Antibody variants against an HTH arsR-type domain-containing protein

The target, an HTH arsR-type domain-containing protein from the Terrabacteria group: MSEWTFLTNHAQVLLCIFRNGRLTAREIAEIVGITERAVQRILDDLENAGYISRFRDGRKNRYEIHQELPMRHPAQRGRAIKDILELLTMPYL

The starting antibody Fv: VH: EVQLVQSGAEVKKPGESLKISCKGSGYTSTSYVTGWVRQMPGKGLEWMGLINPSFGTTEYSPSFQGQVTISADKSITTAYLQWSSLKASDTAMYYCARRGILIRERKVSWGQGTLVTVSS VL: DIVMTQTPLSSPVTLGQPASISCRSSQSLLDIYLLEPLSWLQQRPGQPPRLLIYEASNRASGVPDRFSGSGAGTDFTLKISRVEAEDVGVYYCMQTLQLPLTFGGGTKVEIK

Predicted starting complex, target first:
């Protein structure tokens, strides 16, 4: 029986790379609990929409997030993705 | 540049109450987590607890739970540490430390410290 | 609670020579995002603590490159490649993986 969560897998993948931009797709898949193929599709979606840029650094990918871009859903028009990313990943002191 | 200014040194007797403050300057936002750290004379650092005034949440080290109260007034960017009844063993230097909630703010600012001396 | 153990307790160092400080945690500090939330603080005599290193190996802004952090899991090291007079003080490791936040016992660096 699956548990539901408040965030889509796109948001979860984005949070992973926001927190640690040096994760491999396999590592992201394990963290999010989805297939590596699904991670690659999500990364493609994010890159095609302009939210991330992908780079190669040896055998590992690196990601940069364009966090000033607006949220996609019309209900959150005018809010940047940084607002939710920072809220959900802020560490302690 | 962010500065944390703590209230001045205190000399108190056992059983008295005390509330010390930590005010941020150079900031206009209440989006900070403020922690309190005790350093007893000649000893190391001890984390006491923290407050996130944006969500109204406080967390205490088990060693300090029920011993102190951490609070904040976000309208003046000030955090507080208070005792209802001081003990001689509360004699220490007390530091506040503040970290912005935004991930890009990887700087932690420390106050100058407030020396609290509790003696009969 | 995660216990942080530092060695040595005191590190007298000849000016210009390296210093190395060890910090060990009672459990792995590797977080879910595969980062190591281990910080190093410097406290110069009579001053508040100052952040040197965050996430095990990243220097905080304004920290000279003679300071470097390394390690993973339970074993972490702070190195000062060439100790200067201004480096005298007490150094603390601190884990920020989980509450309560906990510090190592401190290592005093002094010039001999």
């Amino acid at each position: 029986m699956s548990e539901w969560t408040f965030l889509t897998n796109h948001a979860q993948v984005l949070l992973c790379i926001f927190r640690n931009g040096r994760l491999t797709a396999r590592e992201i898949a394990e963290i999010v609990g989805i297939t590596e193929r699904a991670v690659q599709r999500i990364l493609d979606d994010l890159e095609n929409a302009g939210y991330i840029s992908r780079f190669r650094d040896g055998r590992k990918n690196r990601y940069e997030i364009h966090q000033e871009l607006p949220m996609r859903h019309p209900a959150q028009r005018g809010r940047a993705i940084k607002d939710i990313l920072e809220l959900l990943t802020m560490p302690y002191l | 540049e962010v500065q944390l200014v703590q209230s001045g040194a205190e000399v108190k007797k056992p059983g008295e109450s005390l509330k010390i403050s930590c005010k941020g300057s150079g900031y206009t936002s209440t989006s900070y987590v403020t922690g309190w750290v005790r350093q007893m004379p000649g000893k190391g650092l001890e984390w006491m607890g923290l407050i996130n005034p944006s969500f109204g949440t406080t967390e205490y080290s088990p060693s300090f739970q029920g011993q102190v109260t951490i609070s904040a007034d976000k309208s003046i960017t000030t955090a507080y540490l208070q005792w209802s009844s001081l003990k001689a063993s509360d004699t220490a230097m007390y530091y506040c430390a503040r970290r912005g909630i935004l991930i890009r703010e990887r700087k932690v600012s420390w106050g100058q410290g407030t020396l609290v001396t509790v003696s009969s | 609670d995660i216990v942080m153990t530092q060695t040595p307790l005191s590190s007298p160092v000849t000016l210009g020579q390296p210093a190395s400080i060890s910090c060990r945690s009672s459990q792995s500090l590797l977080d879910i995002y595969l980062l190591e939330p281990l910080s190093w603080l410097q406290q110069r005599p009579g001053q508040p603590p100052r952040l040197l290193i965050y996430e095990a190996s990243n220097r905080a802004s304004g920290v000279p490159d003679r300071f470097s952090g390394s390690g993973a899991g339970t074993d972490f090291t702070l190195k000062i490649s060439r100790v200067e007079a201004e480096d005298v003080g007490v150094y603390y490791c601190m884990q920020t993986l989980q509450l309560p936040l906990t510090f190592g016992g401190g290592t005093k660096v002094e010039i001999k």

The light chain met target helix residues C16, R19 and E27 and the loop residues N20 and L23 between them. The heavy chain touched target F18, R19 and the stretch from E86 to M90, and both chains reached the target's tail at Y92 and L93. Numbering is sequential along each chain and follows no antibody scheme. All structures, and all verdicts on binding, were computed rather than measured.

Round 1 combined heavy-chain G100->L and L102->K with light-chain D31->W and T96->M, and the variant was predicted to bind about as well as the start. The tryptophan rested against target R19 and the methionine against target Y92 and L93, while the lysine gave up leucine's contact with target E86. Gains and losses may have cancelled, and the start was retained.

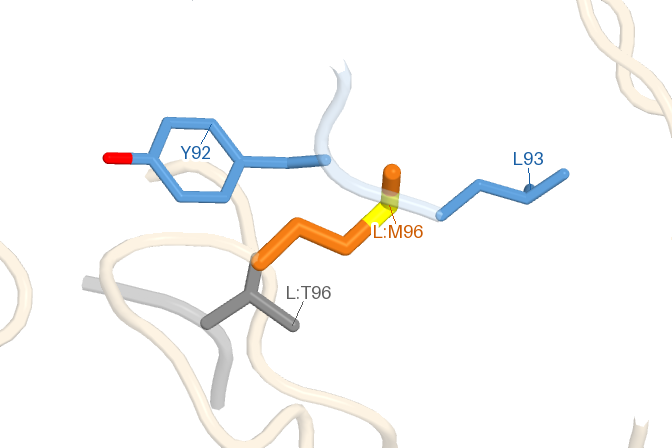
Light-chain T96->M beside target Y92 and L93, with the old side chain gray, the new one orange and target residues blue. Each close-up shows one of several predicted models, with close polar atoms joined by dashes; some don't hold up in repeat predictions, and the text doesn't count them.

For heavy-chain T34->D and G100->D, in round 2, binding was expected to be stronger than the start's. Neither position held a steady target contact before or after, but heavy-chain N52 and S54 gained hydrogen bonds to target E86. The effect was perhaps indirect, through loop shape. Both mutations were carried forward.

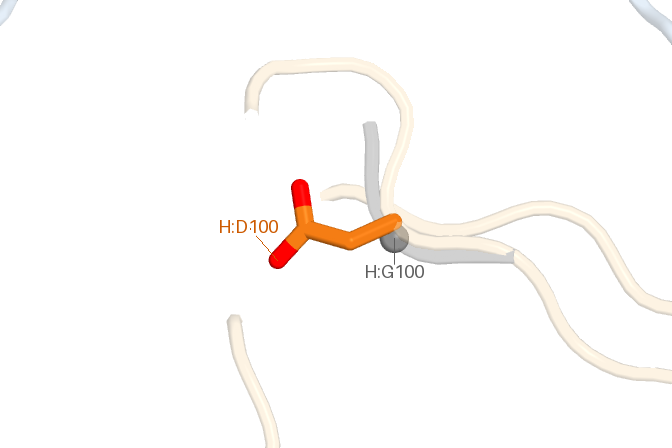
Heavy-chain G100->D, with the old binder laid onto the new pose and no target residue near enough to draw.

Swapped into the best design so far in round 3, heavy-chain Y32->K and light-chain L101->I left predicted binding about the same. The tyrosine had only grazed target E86, so it had little to lose. The isoleucine dropped leucine's contact with target Y92 at no evident cost. Neither was kept.

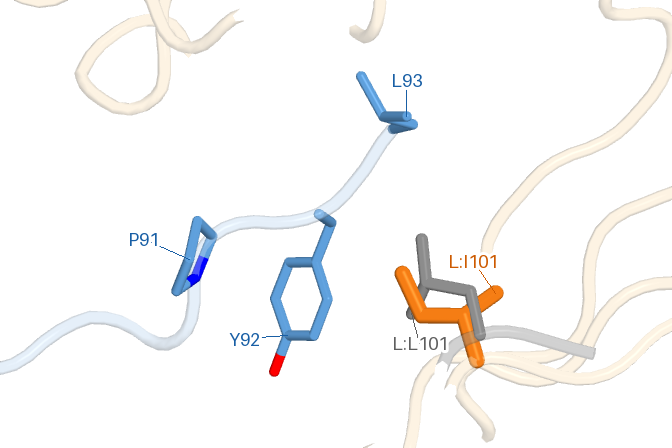
Light-chain L101->I with target P91, Y92 and L93.

Following heavy-chain L102->Y in round 4, predicted binding was reduced. This CDR-H3 leucine had nestled among target F18, K82, L85 and E86, its backbone hydrogen-bonded to target Q67. Tyrosine bonded to the backbone of target K82 but lost the Q67 bond and the L85 and E86 packing. A rigid ring probably fitted this space poorly, and leucine stayed.

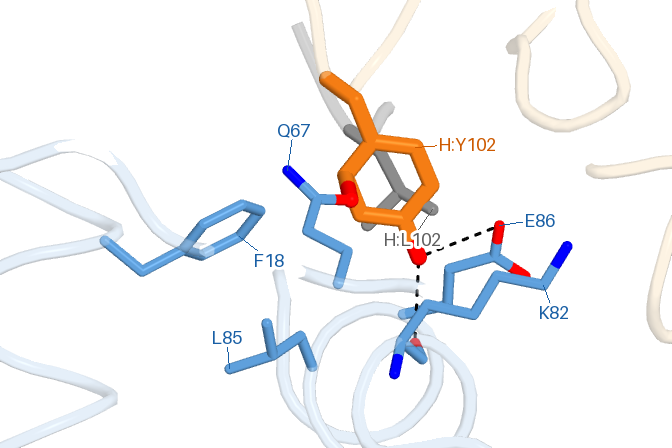
Heavy-chain L102->Y among target F18, Q67, K82, L85 and E86.

Taken as a pair, heavy-chain S31->M and L50->F appeared to disfavor binding in the round 5 prediction. Methionine, lacking a hydroxyl, lost serine's hydrogen bond to target E86, while phenylalanine touched target P91 as leucine had. Heavy-chain S54 and R99 also lost hydrogen bonds, to target E86 and Y92 respectively. Either mutation could have been responsible, and both were dropped.

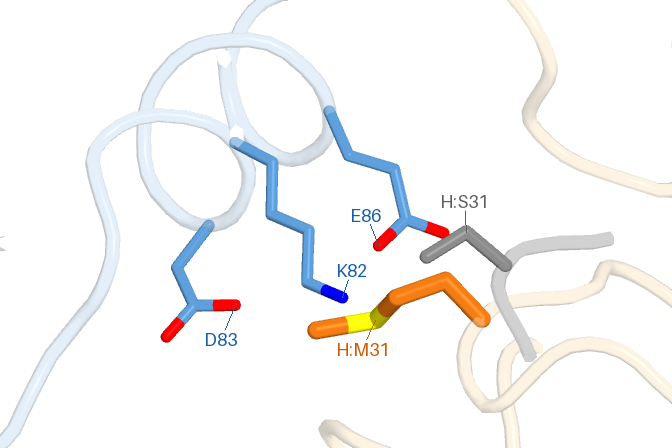
Heavy-chain S31->M near target K82, D83 and E86.

The round 6 variant, with heavy-chain N52->R and F55->Y and light-chain Y33->N and L35->D, was predicted to bind less tightly than the best design so far. In CDR-H2, the arginine reached target P91 and the tyrosine preserved phenylalanine's contacts. In CDR-L1, the asparagine lost target C16 and a backbone hydrogen bond to target N20, which the aspartate only brushed. The loss of CDR-L1 packing was a plausible cause, and the set was discarded.

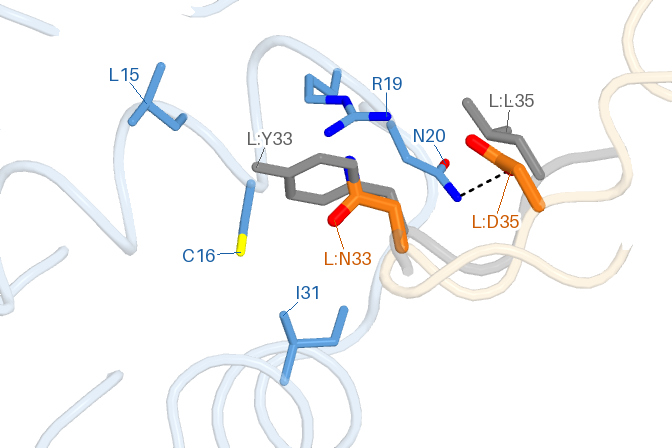
Light-chain Y33->N and L35->D with target L15, C16, R19, N20 and I31.

For heavy-chain N52->R alone, in round 7, binding was expected to be stronger. Asparagine had hydrogen-bonded to target E86. The longer arginine bonded to that residue's backbone and lay against target P91, which heavy-chain I101 now touched too. Bridging the helix and the tail probably helped, and the mutation was kept. Its companions in round 6 had evidently masked a benefit.

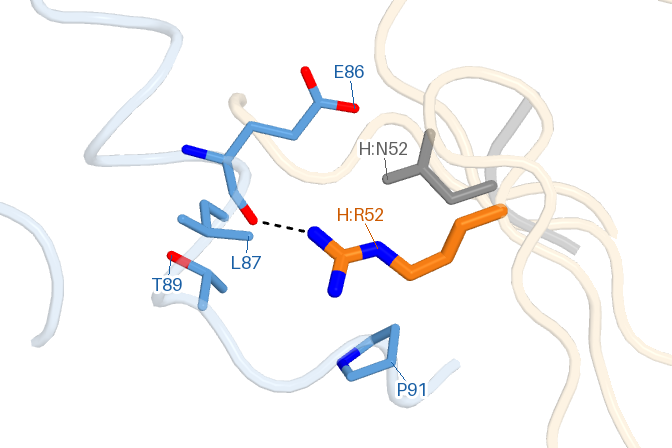
Heavy-chain N52->R with target E86, L87, T89 and P91.

Introduced in round 8, heavy-chain D100->G greatly impaired modelled binding. The aspartate had no steady target contact, yet without it heavy-chain R52 lost its hold on target E86 and P91, and heavy-chain R106 sat near the like-charged target R19. A small polar side chain may have organized CDR-H3 in a way flexible glycine could not, whereas leucine had brought no evident gain in the round 1 combination. Aspartate stayed.

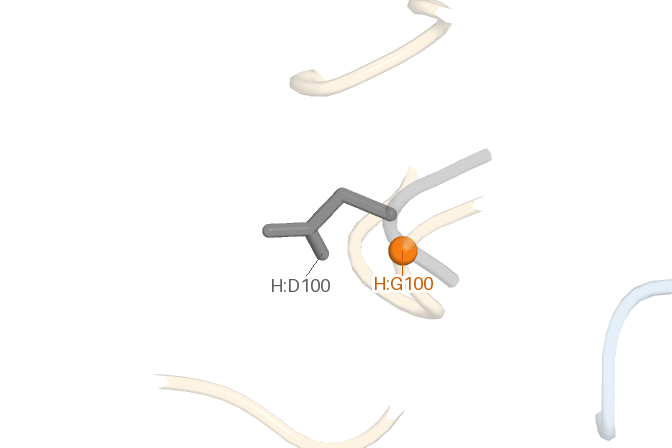
Heavy-chain D100->G, with no target residue close enough to show.

Following heavy-chain D34->T, R99->N and R106->M and light-chain P37->L in round 9, predicted binding was enhanced. Both arginines had hydrogen-bonded to the backbone of the target's tail. Now the methionine lay against target Y92, and the other new residues made only glancing contacts. Heavy-chain G35 gained a backbone-to-backbone hydrogen bond with target L93, and heavy-chain L50 reached target Y92 and L93. Removing two long, charged side chains may have let the hydrophobic tail settle in, though no single mutation could be credited. All four were carried forward.

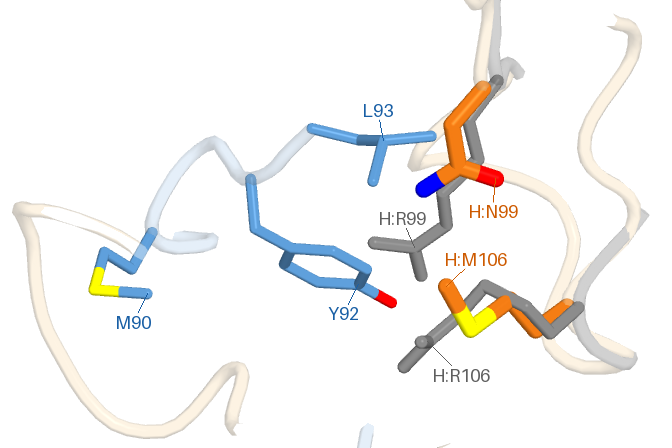
Heavy-chain R99->N and R106->M with target M90, Y92 and L93.

The round 10 variant carried heavy-chain L50->M, S54->Y and R104->L with light-chain Y33->E, and was predicted to bind far less tightly. The methionine lost target Y92 and L93, the new tyrosine hydrogen-bonded to target D83 instead of E86, and the leucine lost arginine's bond to the backbone of target Y63. The glutamate formed a salt bridge with target R19 but left C16. Losses across the site apparently outweighed the new contacts, and nothing was kept.

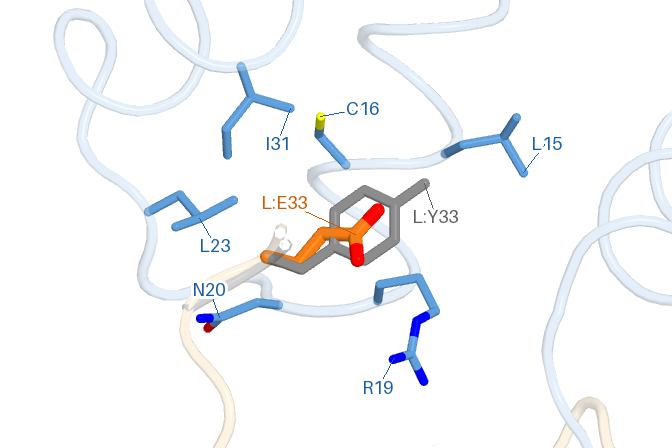
Light-chain Y33->E with target C16, R19, N20 and L23.

For heavy-chain D100->N and M106->R, in round 11, binding was expected to be on par with the best design so far, which stayed in place. The asparagine scarcely met the target. The arginine still lay against target Y92, although close to the positive charge of target R19. Read beside round 8, this suggested that heavy-chain position 100 did not strictly need a negative charge.

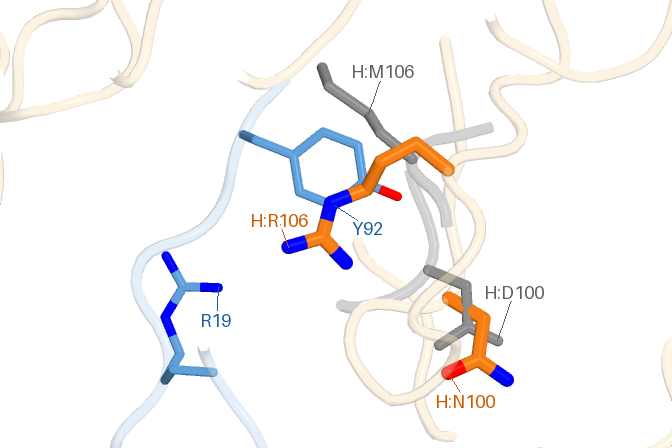
Heavy-chain M106->R and D100->N with target R19 and Y92.

Swapped in together in round 12, heavy-chain F55->Y and N99->R and light-chain L37->E and L101->Q did not appreciably alter predicted binding. The tyrosine still covered target E86 and L87, the glutamate paired with target R19, and the arginine and glutamine hydrogen-bonded to the tail's backbone. However, heavy-chain G35 and L50 lost tail contacts. Polar groups must shed water to pair up, so the new bonds may have earned little. The set was not adopted.

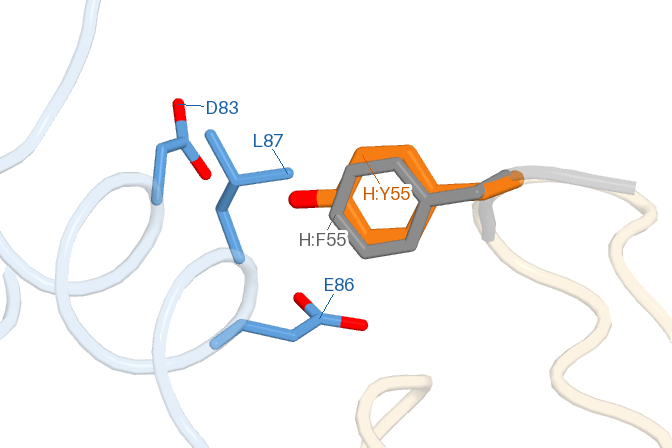
Heavy-chain F55->Y beside target D83, E86 and L87.

Following heavy-chain M106->R and light-chain L101->Q in round 13, computed binding was essentially unaltered. The arginine again touched target Y92 and neared R19. The glutamine exchanged packing against target Y92 for hydrogen bonds to the backbone of target P91 and L93, while heavy-chain G35 lost its bond. This looked like an even trade, and neither mutation was kept.

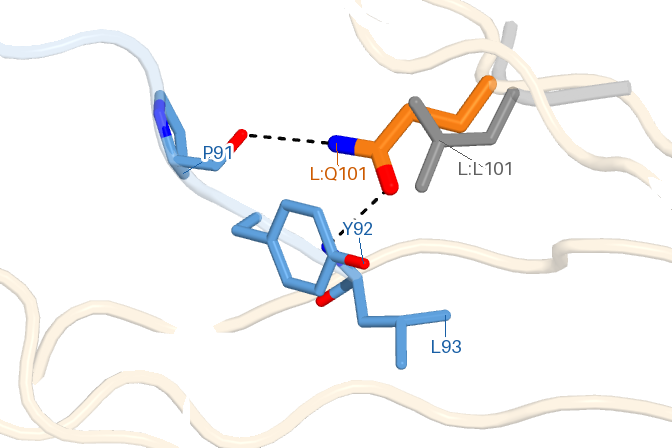
Light-chain L101->Q with target P91, Y92 and L93.

Taken together, heavy-chain V33->D and light-chain D31->Q appeared to disfavor binding in the round 14 model. Valine had offered a nonpolar surface to the ring of target P91, which aspartate merely skimmed. In the light chain, neutral glutamine could not maintain the salt bridge to target R19. Either loss could explain the result, and both mutations were dropped.

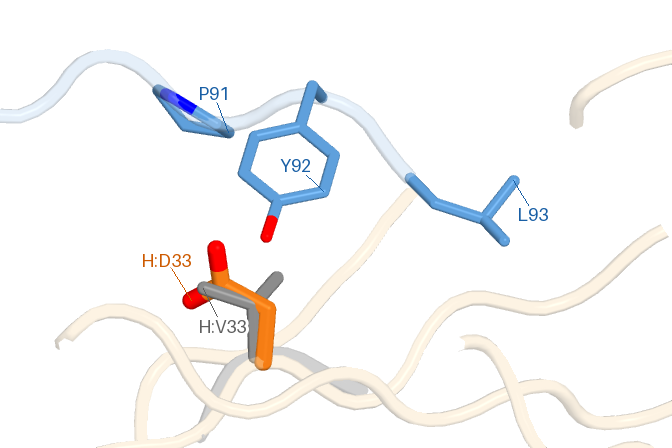
Heavy-chain V33->D near target P91, Y92 and L93.

The round 15 variant, heavy-chain R52->L with L102->F, was predicted to bind less tightly and was set aside. Losing the arginine removed its bond to the backbone of target E86 and its contact with target P91. The phenylalanine kept the old leucine's neighbors but lost the backbone hydrogen bond to target Q67. These changes echoed rounds 7 and 4, although their shares could not be separated.

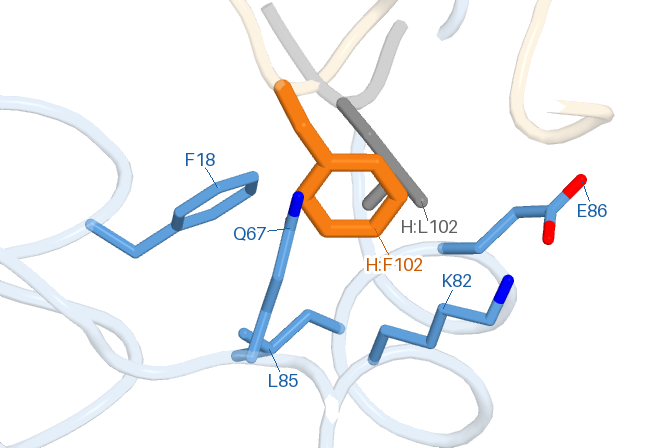
Heavy-chain L102->F among target F18, Q67, K82, L85 and E86.

For heavy-chain L50->Y and F55->M, in round 16, binding was expected to roughly match the best design so far. The tyrosine held target P91 and L93 but not Y92. The methionine covered target E86 and L87 as phenylalanine had, suggesting that nonpolar bulk could serve there without a ring. Neither was carried forward.

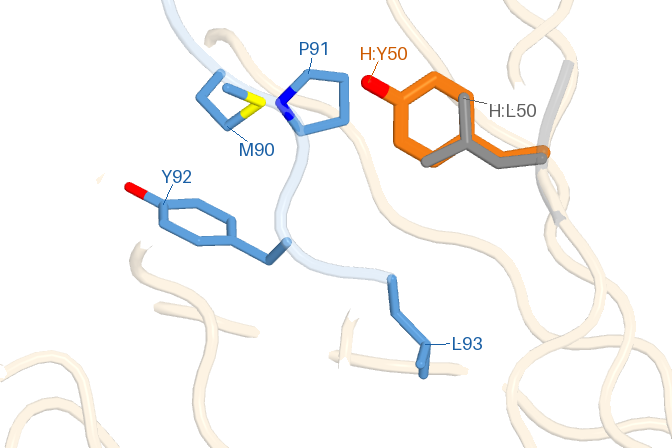
Heavy-chain L50->Y with target M90, P91, Y92 and L93.

Placed into the best design so far in round 17, light-chain Y33->S impaired predicted binding. The backbone hydrogen bond to target N20 survived, but packing against target C16 and R19 vanished, as did the salt bridge from light-chain D31 to target R19. The large ring probably both covered this helix and steadied the target's arginine. Tyrosine stayed.

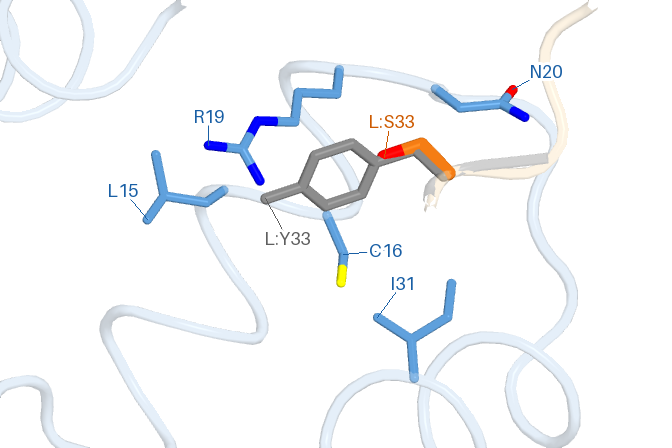
Light-chain Y33->S with target L15, C16, R19, N20 and I31.

Following heavy-chain L50->K, L102->F and V108->S and light-chain L37->Y in round 18, predicted binding was reduced. The lysine lost target Y92, the serine hardly reached target L93, and the phenylalanine again lacked the bond to target Q67. The tyrosine hydrogen-bonded to target R19 and touched Y92, apparently without compensating. More polar surroundings may have suited the tail poorly, and the set was rejected.

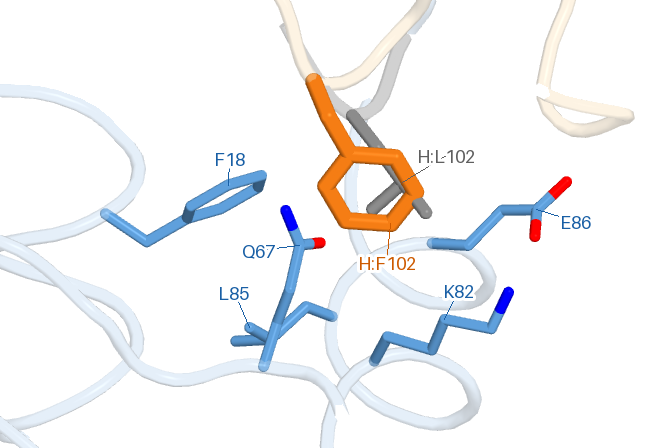
Heavy-chain L102->F beside target F18, Q67, K82, L85 and E86.

The best design overall came from round 9 and was predicted to bind far better than the start. It differed by heavy-chain N52->R, R99->N, G100->D and R106->M and light-chain P37->L, with heavy-chain T34 restored.

Its sequence: VH: EVQLVQSGAEVKKPGESLKISCKGSGYTSTSYVTGWVRQMPGKGLEWMGLIRPSFGTTEYSPSFQGQVTISADKSITTAYLQWSSLKASDTAMYYCARNDILIREMKVSWGQGTLVTVSS VL: DIVMTQTPLSSPVTLGQPASISCRSSQSLLDIYLLELLSWLQQRPGQPPRLLIYEASNRASGVPDRFSGSGAGTDFTLKISRVEAEDVGVYYCMQTLQLPLTFGGGTKVEIK

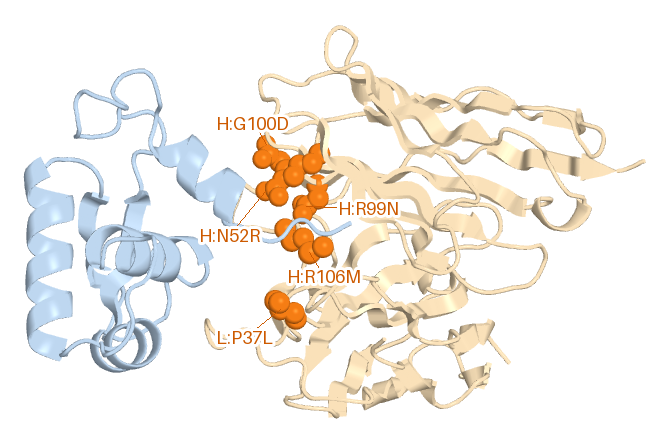
The final complex, with the target pale blue, the binder pale orange and side chains that differ from the start as orange spheres.

The predictions favored a binder that held three parts of this target. Around the tail, target P91 to L93, they favored a mostly nonpolar lining of heavy-chain V33, L50, M106 and V108 and light-chain L101. Some polar replacements were tolerated at heavy-chain 106 and light-chain 101, but combinations that put a charge at heavy-chain 33 or 50 fared worse.

Around target E86, they favored arginine at heavy-chain 52, small serines at heavy-chain 31 and 54, a bulky side chain at heavy-chain 55, and leucine over an aromatic ring at heavy-chain 102. Around target C16 to N20, they favored the ring of light-chain Y33, with light-chain D31 supplying a negative charge for target R19.

The firmest evidence came from single mutations, which supported heavy-chain R52, D100 and L102 and light-chain Y33. The predictions gave no reward for trading existing packing for extra polar bonds, and they strongly disfavored glycine at heavy-chain 100, where a small polar residue seemed to matter without steadily touching the target.